# Side-chain choices in a minibinder for a LysM domain-containing protein

We start with an 89-residue helical minibinder, modelled against a surface of a LysM domain-containing protein that is made mostly of loops.

Target: MGNYIVADGDNLWSISGQGSVYGNPYQWPLIFKNNSSKIKDADLIYPGQTFDIPKASDAEIAAAVEHAKTRGAWVIGEVEASDLNYLAQ

Starting design: LSPEFNHALETKIYAIMRELGISPEEYKKGPPLSPEEVKRGINFLLESAKKDGSPYYKDFLKVAEKILKNPEKFTTIKEINRFFVENLQ

Backbone model:
Amino acid sequence: MGNYIVADGDNLWSISGQGSVYGNPYQWPLIFKNNSSKIKDADLIYPGQTFDIPKASDAEIAAAVEHAKTRGAWVIGEVEASDLNYLAQ
Amino acid sequence: LSPEFNHALETKIYAIMRELGISPEEYKKGPPLSPEEVKRGINFLLESAKKDGSPYYKDFLKVAEKILKNPEKFTTIKEINRFFVENLQ
């Protein structure tokens, strides 16, 4: 389990895709869920924030990837119902 | 549209925020844009997509041209984001 400090221009997708993180951008919902106290909208994160990068079970990874694949298009700053549903699982 | 496309769009909306000097915190407040700021942001989005070699450049261009015809119709970055989402779906 490690930390990631949000850089200018980052989003959860790009963070998740870094080899030092997961190497797979489709796993971004793991970061979102584990840091949901700091991340109120998955699309709006702030430079200087520190996120904990969770280790996850195969089942948690599968749920995260499924969410990333089925999430529709979005507007930054609007909370998506599908994100809220994912968090409640 | 694909998760890759949706995240590519998100990245370009963040690029507009950076070009106009609007932090993510300010973005949430919805600061009003002049038509000149709208044009500058849209042109920067296109420059960024071209510089990145984005496979979605032509898709971004089609929507950007519609915004540039009537930039006064768009007063916030959120409205610009929504227009892209609605016109690329």
């Amino acid at each position: 389990m490690g930390n990631y400090i949000v850089a200018d221009g980052d989003n959860l997708w790009s963070i998740s895709g870094q080899g030092s993180v997961y190497g797979n951008p489709y796993q971004w919902p793991l970061i979102f869920k584990n840091n949901s106290s700091k991340i109120k909208d998955a699309d709006l994160i702030y430079p200087g924030q520190t996120f904990d990068i969770p280790k996850a079970s195969d089942a948690e990874i599968a749920a995260a990837v499924e969410h990333a694949k089925t999430r529709g298009a979005w507007v930054i700053g609007e909370v998506e119902a599908s994100d809220l549903n994912y968090l409640a699982q | 549209l694909s998760p890759e496309f949706n995240h590519a769009l998100e990245t370009k909306i963040y690029a507009i925020m950076r070009e106009l000097g609007i932090s993510p915190e300010e973005y949430k407040k919805g600061p009003p844009l002049s038509p000149e700021e709208v044009k500058r942001g849209i042109n920067f989005l296109l420059e960024s997509a071209k510089k990145d070699g984005s496979p979605y450049y032509k898709d971004f261009l089609k929507v950007a041209e519609k915004i540039l015809k009537n930039p006064e119709k768009f007063t916030t970055i959120k409205e610009i984001n929504r227009f892209f989402v609605e016109n690329l779906q």

The binder's first helix runs across target Trp13, Trp74 and Ile76. Its second helix meets target Leu44 and Tyr46, and its fifth lies along the loop around target Val75. Every structure and effect on binding here comes from computational prediction, and none is measured. Each variant builds on the current lead, the best design so far, and replaces it only by improving on it.

## 1. Glutamine in place of Lys78

Binder Lys78, in the fifth helix, rests on target Val75. With glutamine, predicted binding is essentially unchanged. The new side chain keeps that contact, suggesting that the positive charge matters little.

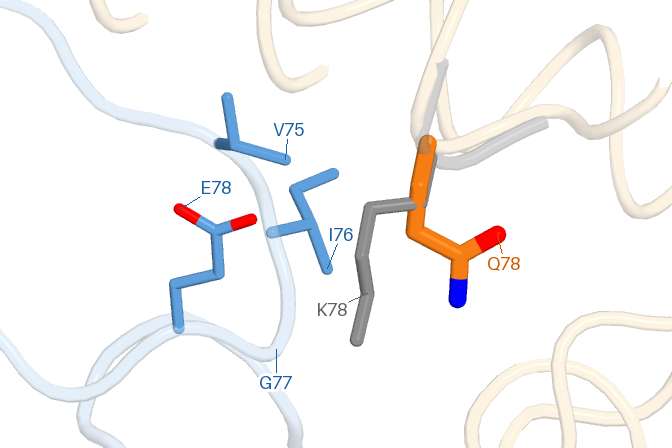
Glutamine (orange) in place of binder Lys78 (gray), with target residues Val75 to Glu78 in blue. Each close-up shows one of several predicted models, with close polar atoms joined by dashes; the text follows the consensus of the predictions, so the two can differ.

## 2. Glutamine in place of Val85

Further along, binder Val85 touches target Ala73. Glutamine here is computed to be highly unfavorable. No reliable pose emerges, so we can only suspect that a longer, polar side chain suits this small nonpolar contact poorly.

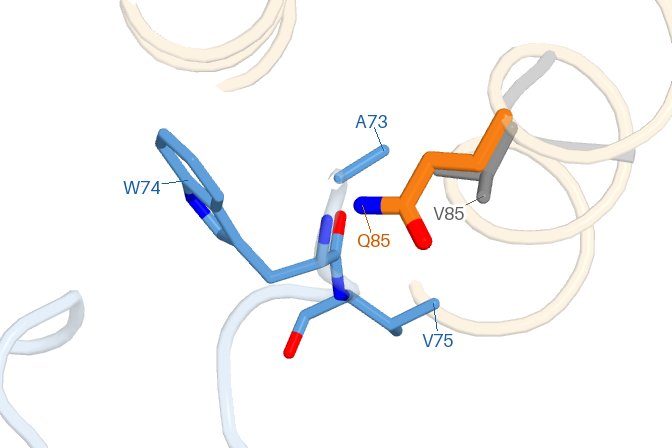
Glutamine in place of Val85, overlaid on the earlier pose beside target Ala73, Trp74 and Val75.

## 3. Methionine in place of Lys78

We return to the lysine on target Val75 and try methionine. Predicted binding holds level. Methionine touches target Gly77 instead, and binder Met17 reaches target Ile76, with no evident net benefit.

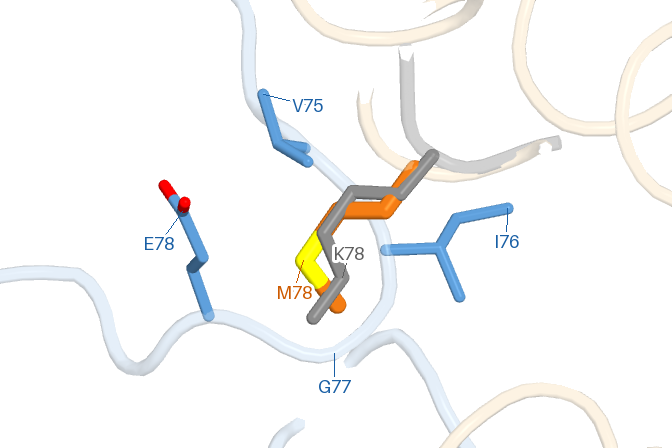
Methionine in place of Lys78, near target Val75 and Gly77.

## 4. Serine, asparagine and glutamate in place of Tyr27, Arg82 and Val85

Binder Tyr27 lies against target Leu44 and Ile76, hydrogen-bonding to the latter's backbone. Arg82 touches target Val75 and forms a salt bridge with target Glu78, while Val85 meets target Ala73. Predicted binding is far weaker, and the binder cannot be placed with confidence. Losing aromatic packing and a charge pair could contribute, though the substitutions cannot be separated.

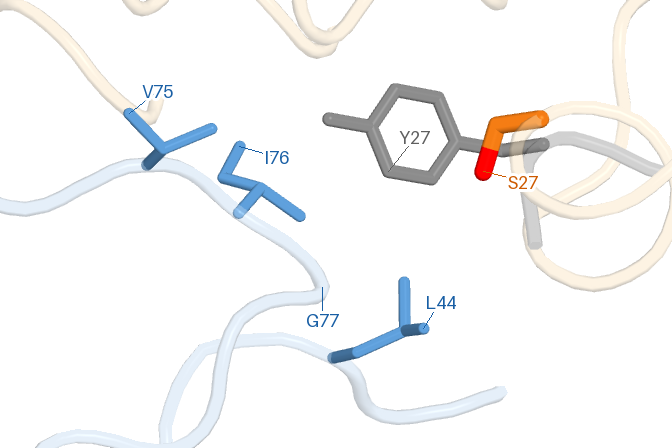
Serine in place of Tyr27, superimposed on the earlier pose with target Leu44 and Ile76.

## 5. Aspartate in place of Glu25

Binder Glu25, in the second helix, leans on target Tyr46. Shortening it is computed to be about neutral. Aspartate only grazes the ring, but binder Lys28 gains a hydrogen bond to that tyrosine, perhaps compensating.

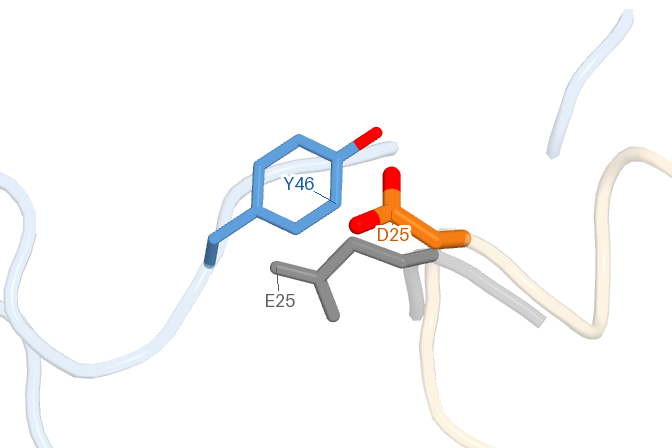
Aspartate in place of Glu25, beside target Tyr46.

## 6. Tryptophan in place of His7

Binder His7, in the first helix, contacts target Trp13 and Trp74. With tryptophan, predicted binding is stronger, and this variant becomes the current lead.

The larger ring keeps both partners and adds target Asn11 and Trp28, probably filling this aromatic site more completely. That apparently outweighs what is lost at target Trp74: packing from binder Glu10 and a hydrogen bond to its backbone from binder Asn81.

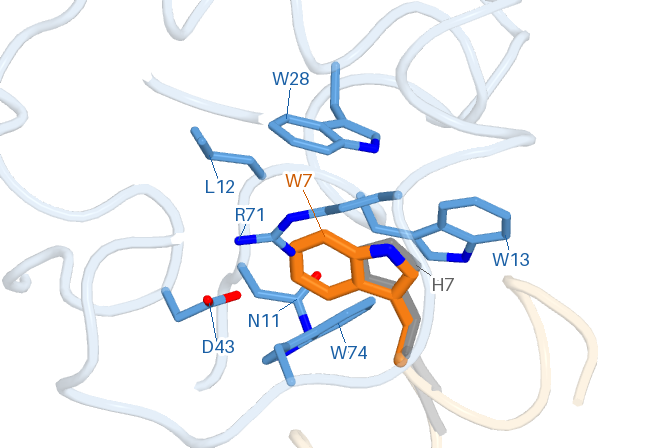
Tryptophan in place of His7, among target Asn11, Trp13, Trp28 and Trp74.

## 7. Lysine in place of Glu25

Now we reverse the charge on binder Glu25, the neighbour of target Tyr46. The substitution is computed to be unfavorable. Lysine still touches the ring, but binder Lys28 shifts from target Leu44 to Gly77. Repulsion between the nearby lysines is one possible cause.

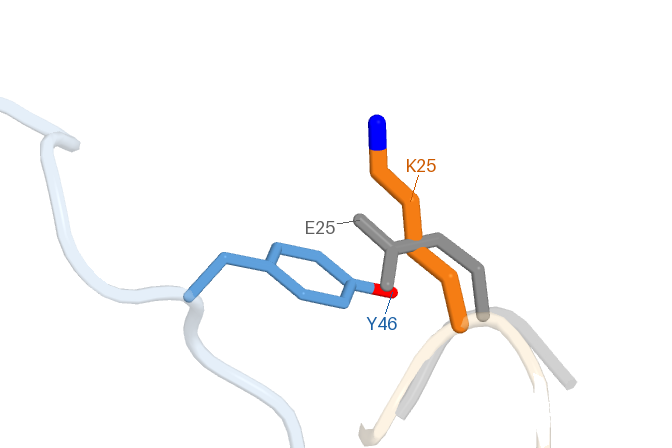
Lysine in place of Glu25, next to target Tyr46.

## 8. Aspartate in place of Glu10

Binder Glu10 hydrogen-bonds to target Trp74 and presses against target Ile76 and Asp43, another negative charge. Aspartate makes predicted binding much stronger, and we carry it forward.

The shorter acid keeps the hydrogen bond and fits against target Trp74 and Ile76. It remains near Asp43 without pressing on it, which may relieve crowding. Binder Asn6 also gains a hydrogen bond to the backbone of target Trp74.

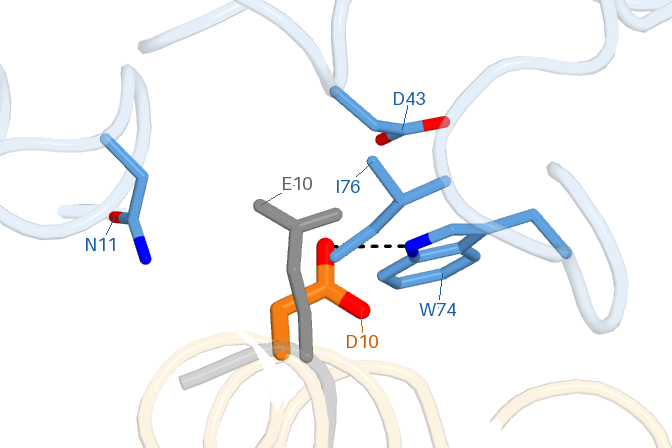
Aspartate in place of Glu10, with target Asp43, Trp74 and Ile76.

## 9. Histidine, threonine, leucine and histidine in place of Trp7, Asp10, Lys28 and Asn81

Binder Trp7 occupies the aromatic site, Asp10 bonds to target Trp74, Lys28 touches target Leu44, and Asn81 holds target Val75 and the Ile76 backbone. Together these substitutions are computed to be very unfavorable. His7 falls short of target Asn11, and binder Asn6 loses its hydrogen bond. A poorer fit along the first helix is plausible, but no single cause is isolated.

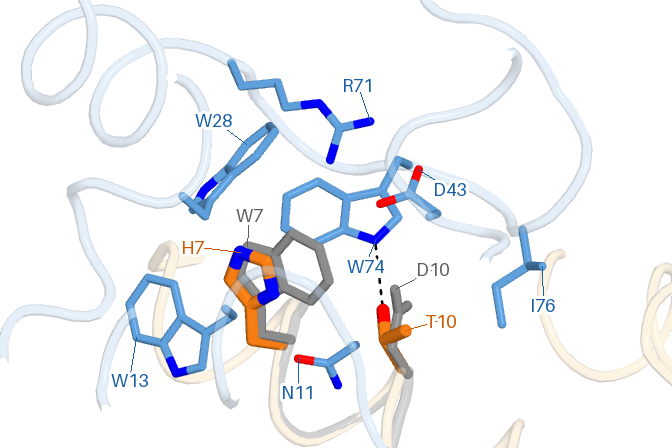
Histidine in place of Trp7 and threonine in place of Asp10, near target Trp13, Trp28 and Trp74.

## 10. Arginine, glutamate, glutamine and isoleucine in place of Asn6, Trp7, Glu26 and Tyr27

Binder Asn6 and Trp7 both engage target Trp74, and Tyr27 meets target Leu44 and Ile76. Binder Glu26 has no consistent partner. Predicted binding falls sharply, leaving no trustworthy pose. Putting a charge into the aromatic site is one likely contributor.

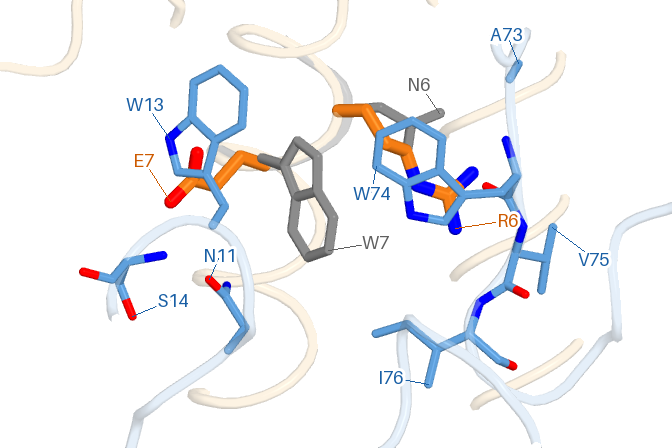
Glutamate in place of Trp7 and arginine in place of Asn6, laid over the earlier pose near target Trp13 and Trp74.

## 11. Asparagine in place of Asp10

Binder Asp10 bonds to target Trp74 while sitting near target Asp43. What happens if we neutralize it? Predicted binding is weaker. Asparagine preserves the hydrogen bond and packing and removes the like-charge pairing, so the contacts do not explain the loss.

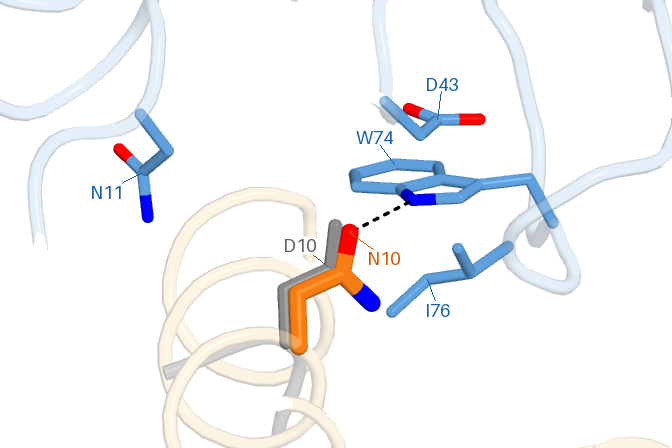
Asparagine in place of Asp10, alongside target Asp43, Trp74 and Ile76.

## 12. Tryptophan, isoleucine, serine and tyrosine in place of Glu4, Asn6, Trp7 and Asn81

Binder Glu4 touches target Trp13 and hydrogen-bonds to target Tyr26. Asn6 and Asn81 bond to the target's backbone, and Trp7 fills the aromatic site. This combination is computed to be strongly unfavorable, and its placement is uncertain. Removing the large ring together with these hydrogen-bonding groups probably costs too much.

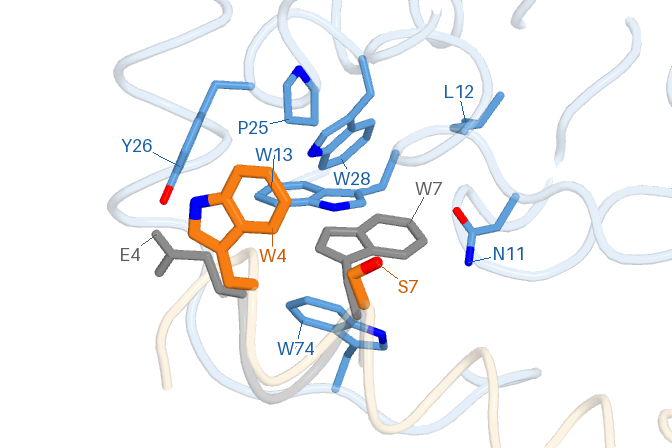
Serine in place of Trp7 and tryptophan in place of Glu4, set on the earlier pose with target Trp13, Tyr26 and Trp74.

## 13. Methionine, aspartate, lysine and leucine in place of Phe5, Thr11, Glu25 and Lys28

Binder Phe5 makes no lasting contact, Thr11 brushes target Asn11, and Glu25 and Lys28 rest on target Tyr46 and Leu44, respectively. Predicted binding is stronger, making this the current lead.

Lys25 stays on the tyrosine, while Leu28 meets target Leu44 and Gly77. Recall that Lys25 alone was computed to be unfavorable. Replacing the neighbouring lysine may remove repulsion and improve hydrophobic packing, but the credit belongs to the whole set.

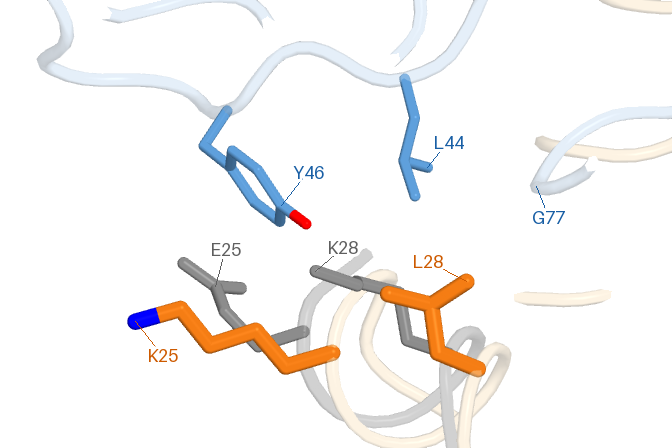
Leucine in place of Lys28 and lysine in place of Glu25, with target Leu44, Tyr46 and Gly77.

## 14. Alanine in place of Trp7

Binder Trp7 contacts target Asn11, Trp13, Trp28 and Trp74. Trimming it to alanine leaves predicted binding far weaker. Of those partners only Trp13 remains, supporting the idea that the large ring is an anchor.

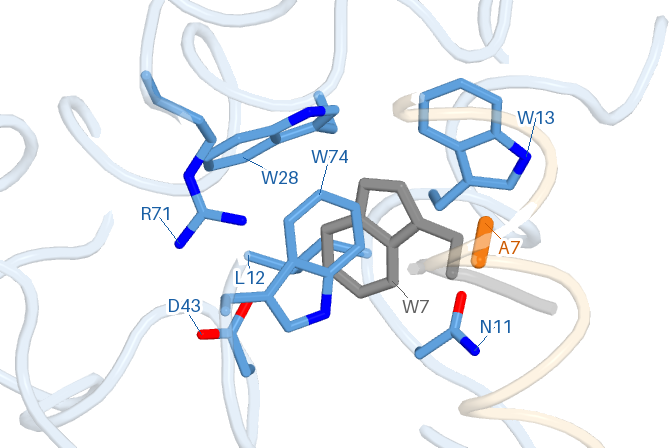
Alanine in place of Trp7, amid target Asn11, Trp13, Trp28 and Trp74.

## 15. Leucine, lysine and arginine in place of Ile16, Arg18 and Lys25

Binder Ile16 has no regular target partner, Arg18 skims target Gly9, and Lys25 lies on target Tyr46. The set is computed to be favorable and enters the current lead. Lys18 forms a salt bridge with target Asp8, Arg25 keeps the tyrosine contact, and binder Pro3 reaches target Trp74. The salt bridge is an appealing explanation, although untested alone.

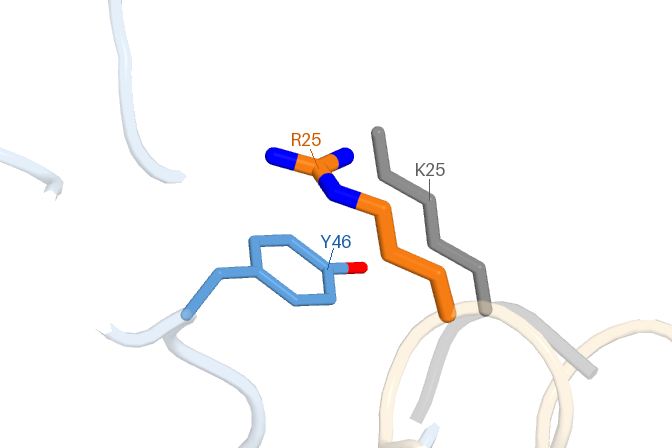
Arginine in place of Lys25, by target Tyr46.

## 16. Histidine, lysine and isoleucine in place of Asn6, Asp10 and Leu28

Binder Asn6 and Asp10 hydrogen-bond to target Trp74, and Leu28 touches target Leu44. Much weaker predicted binding follows. Lys10 gains a salt bridge with target Asp43, but also approaches positively charged target Arg71, and the hydrogen bonds to Trp74 disappear. These costs may outweigh the new charge pair.

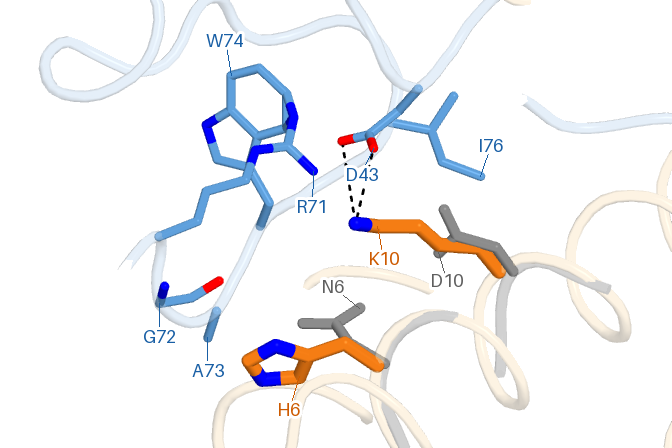
Lysine in place of Asp10 and histidine in place of Asn6, near target Asp43, Arg71 and Trp74.

## 17. Glutamate in place of Asp10

Binder Asp10, nestled against target Trp74 and Ile76, returns to glutamate. The reversal is computed to be highly unfavorable. The hydrogen bond survives, but the longer chain again presses on target Asp43 and gives up packing against Trp74. Length appears decisive between these acids.

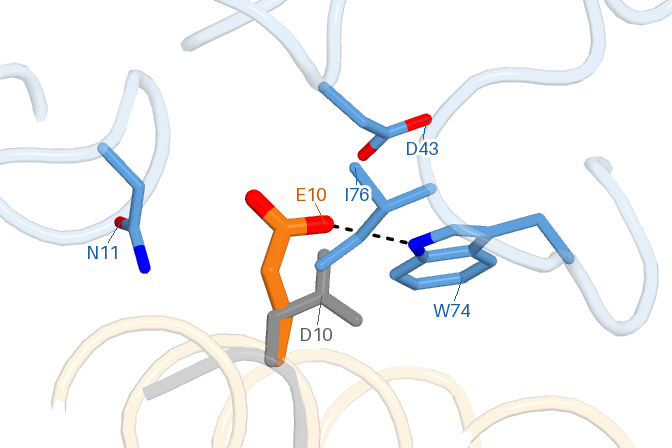
Glutamate in place of Asp10, with target Asp43, Trp74 and Ile76.

## What this target wants

The best design is variant 15, with predicted binding far stronger than at the start. It carries Met5, Trp7, Asp10, Asp11, Leu16, Lys18, Arg25 and Leu28.

Final design: LSPEMNWALDDKIYALMKELGISPREYLKGPPLSPEEVKRGINFLLESAKKDGSPYYKDFLKVAEKILKNPEKFTTIKEINRFFVENLQ

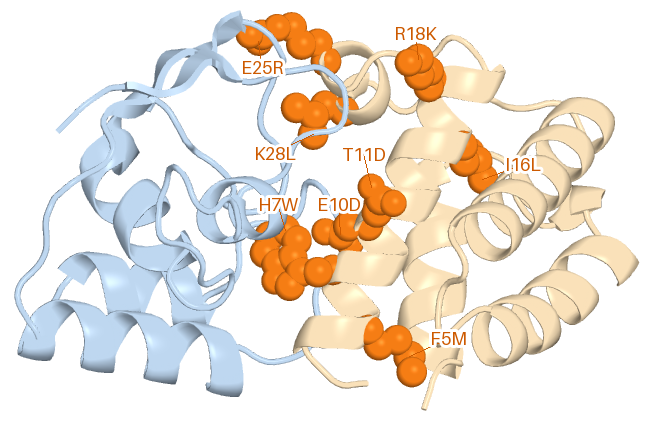
The final complex, with the target pale blue, the binder pale orange and side chains that differ from the start as orange spheres.

The predictions most clearly favor tryptophan at binder position 7, against the target's tryptophan cluster, and a short acid, aspartate, at position 10, bonded to target Trp74. They disfavor smaller side chains at 7 and a longer acid or neutral amide at 10.

Evidence from combined substitutions is less direct. It favors keeping binder Asn6, Tyr27 and Asn81 as hydrogen-bond partners for the target's loop backbone, leucine at 28 against target Leu44, and positive charges at 18 and 82 facing target Asp8 and Glu78.

Binder position 78 tolerates glutamine or methionine, and the preferred charge at 25 seems to depend on its neighbours. At 85, the predictions favor compact, nonpolar valine over a longer polar side chain.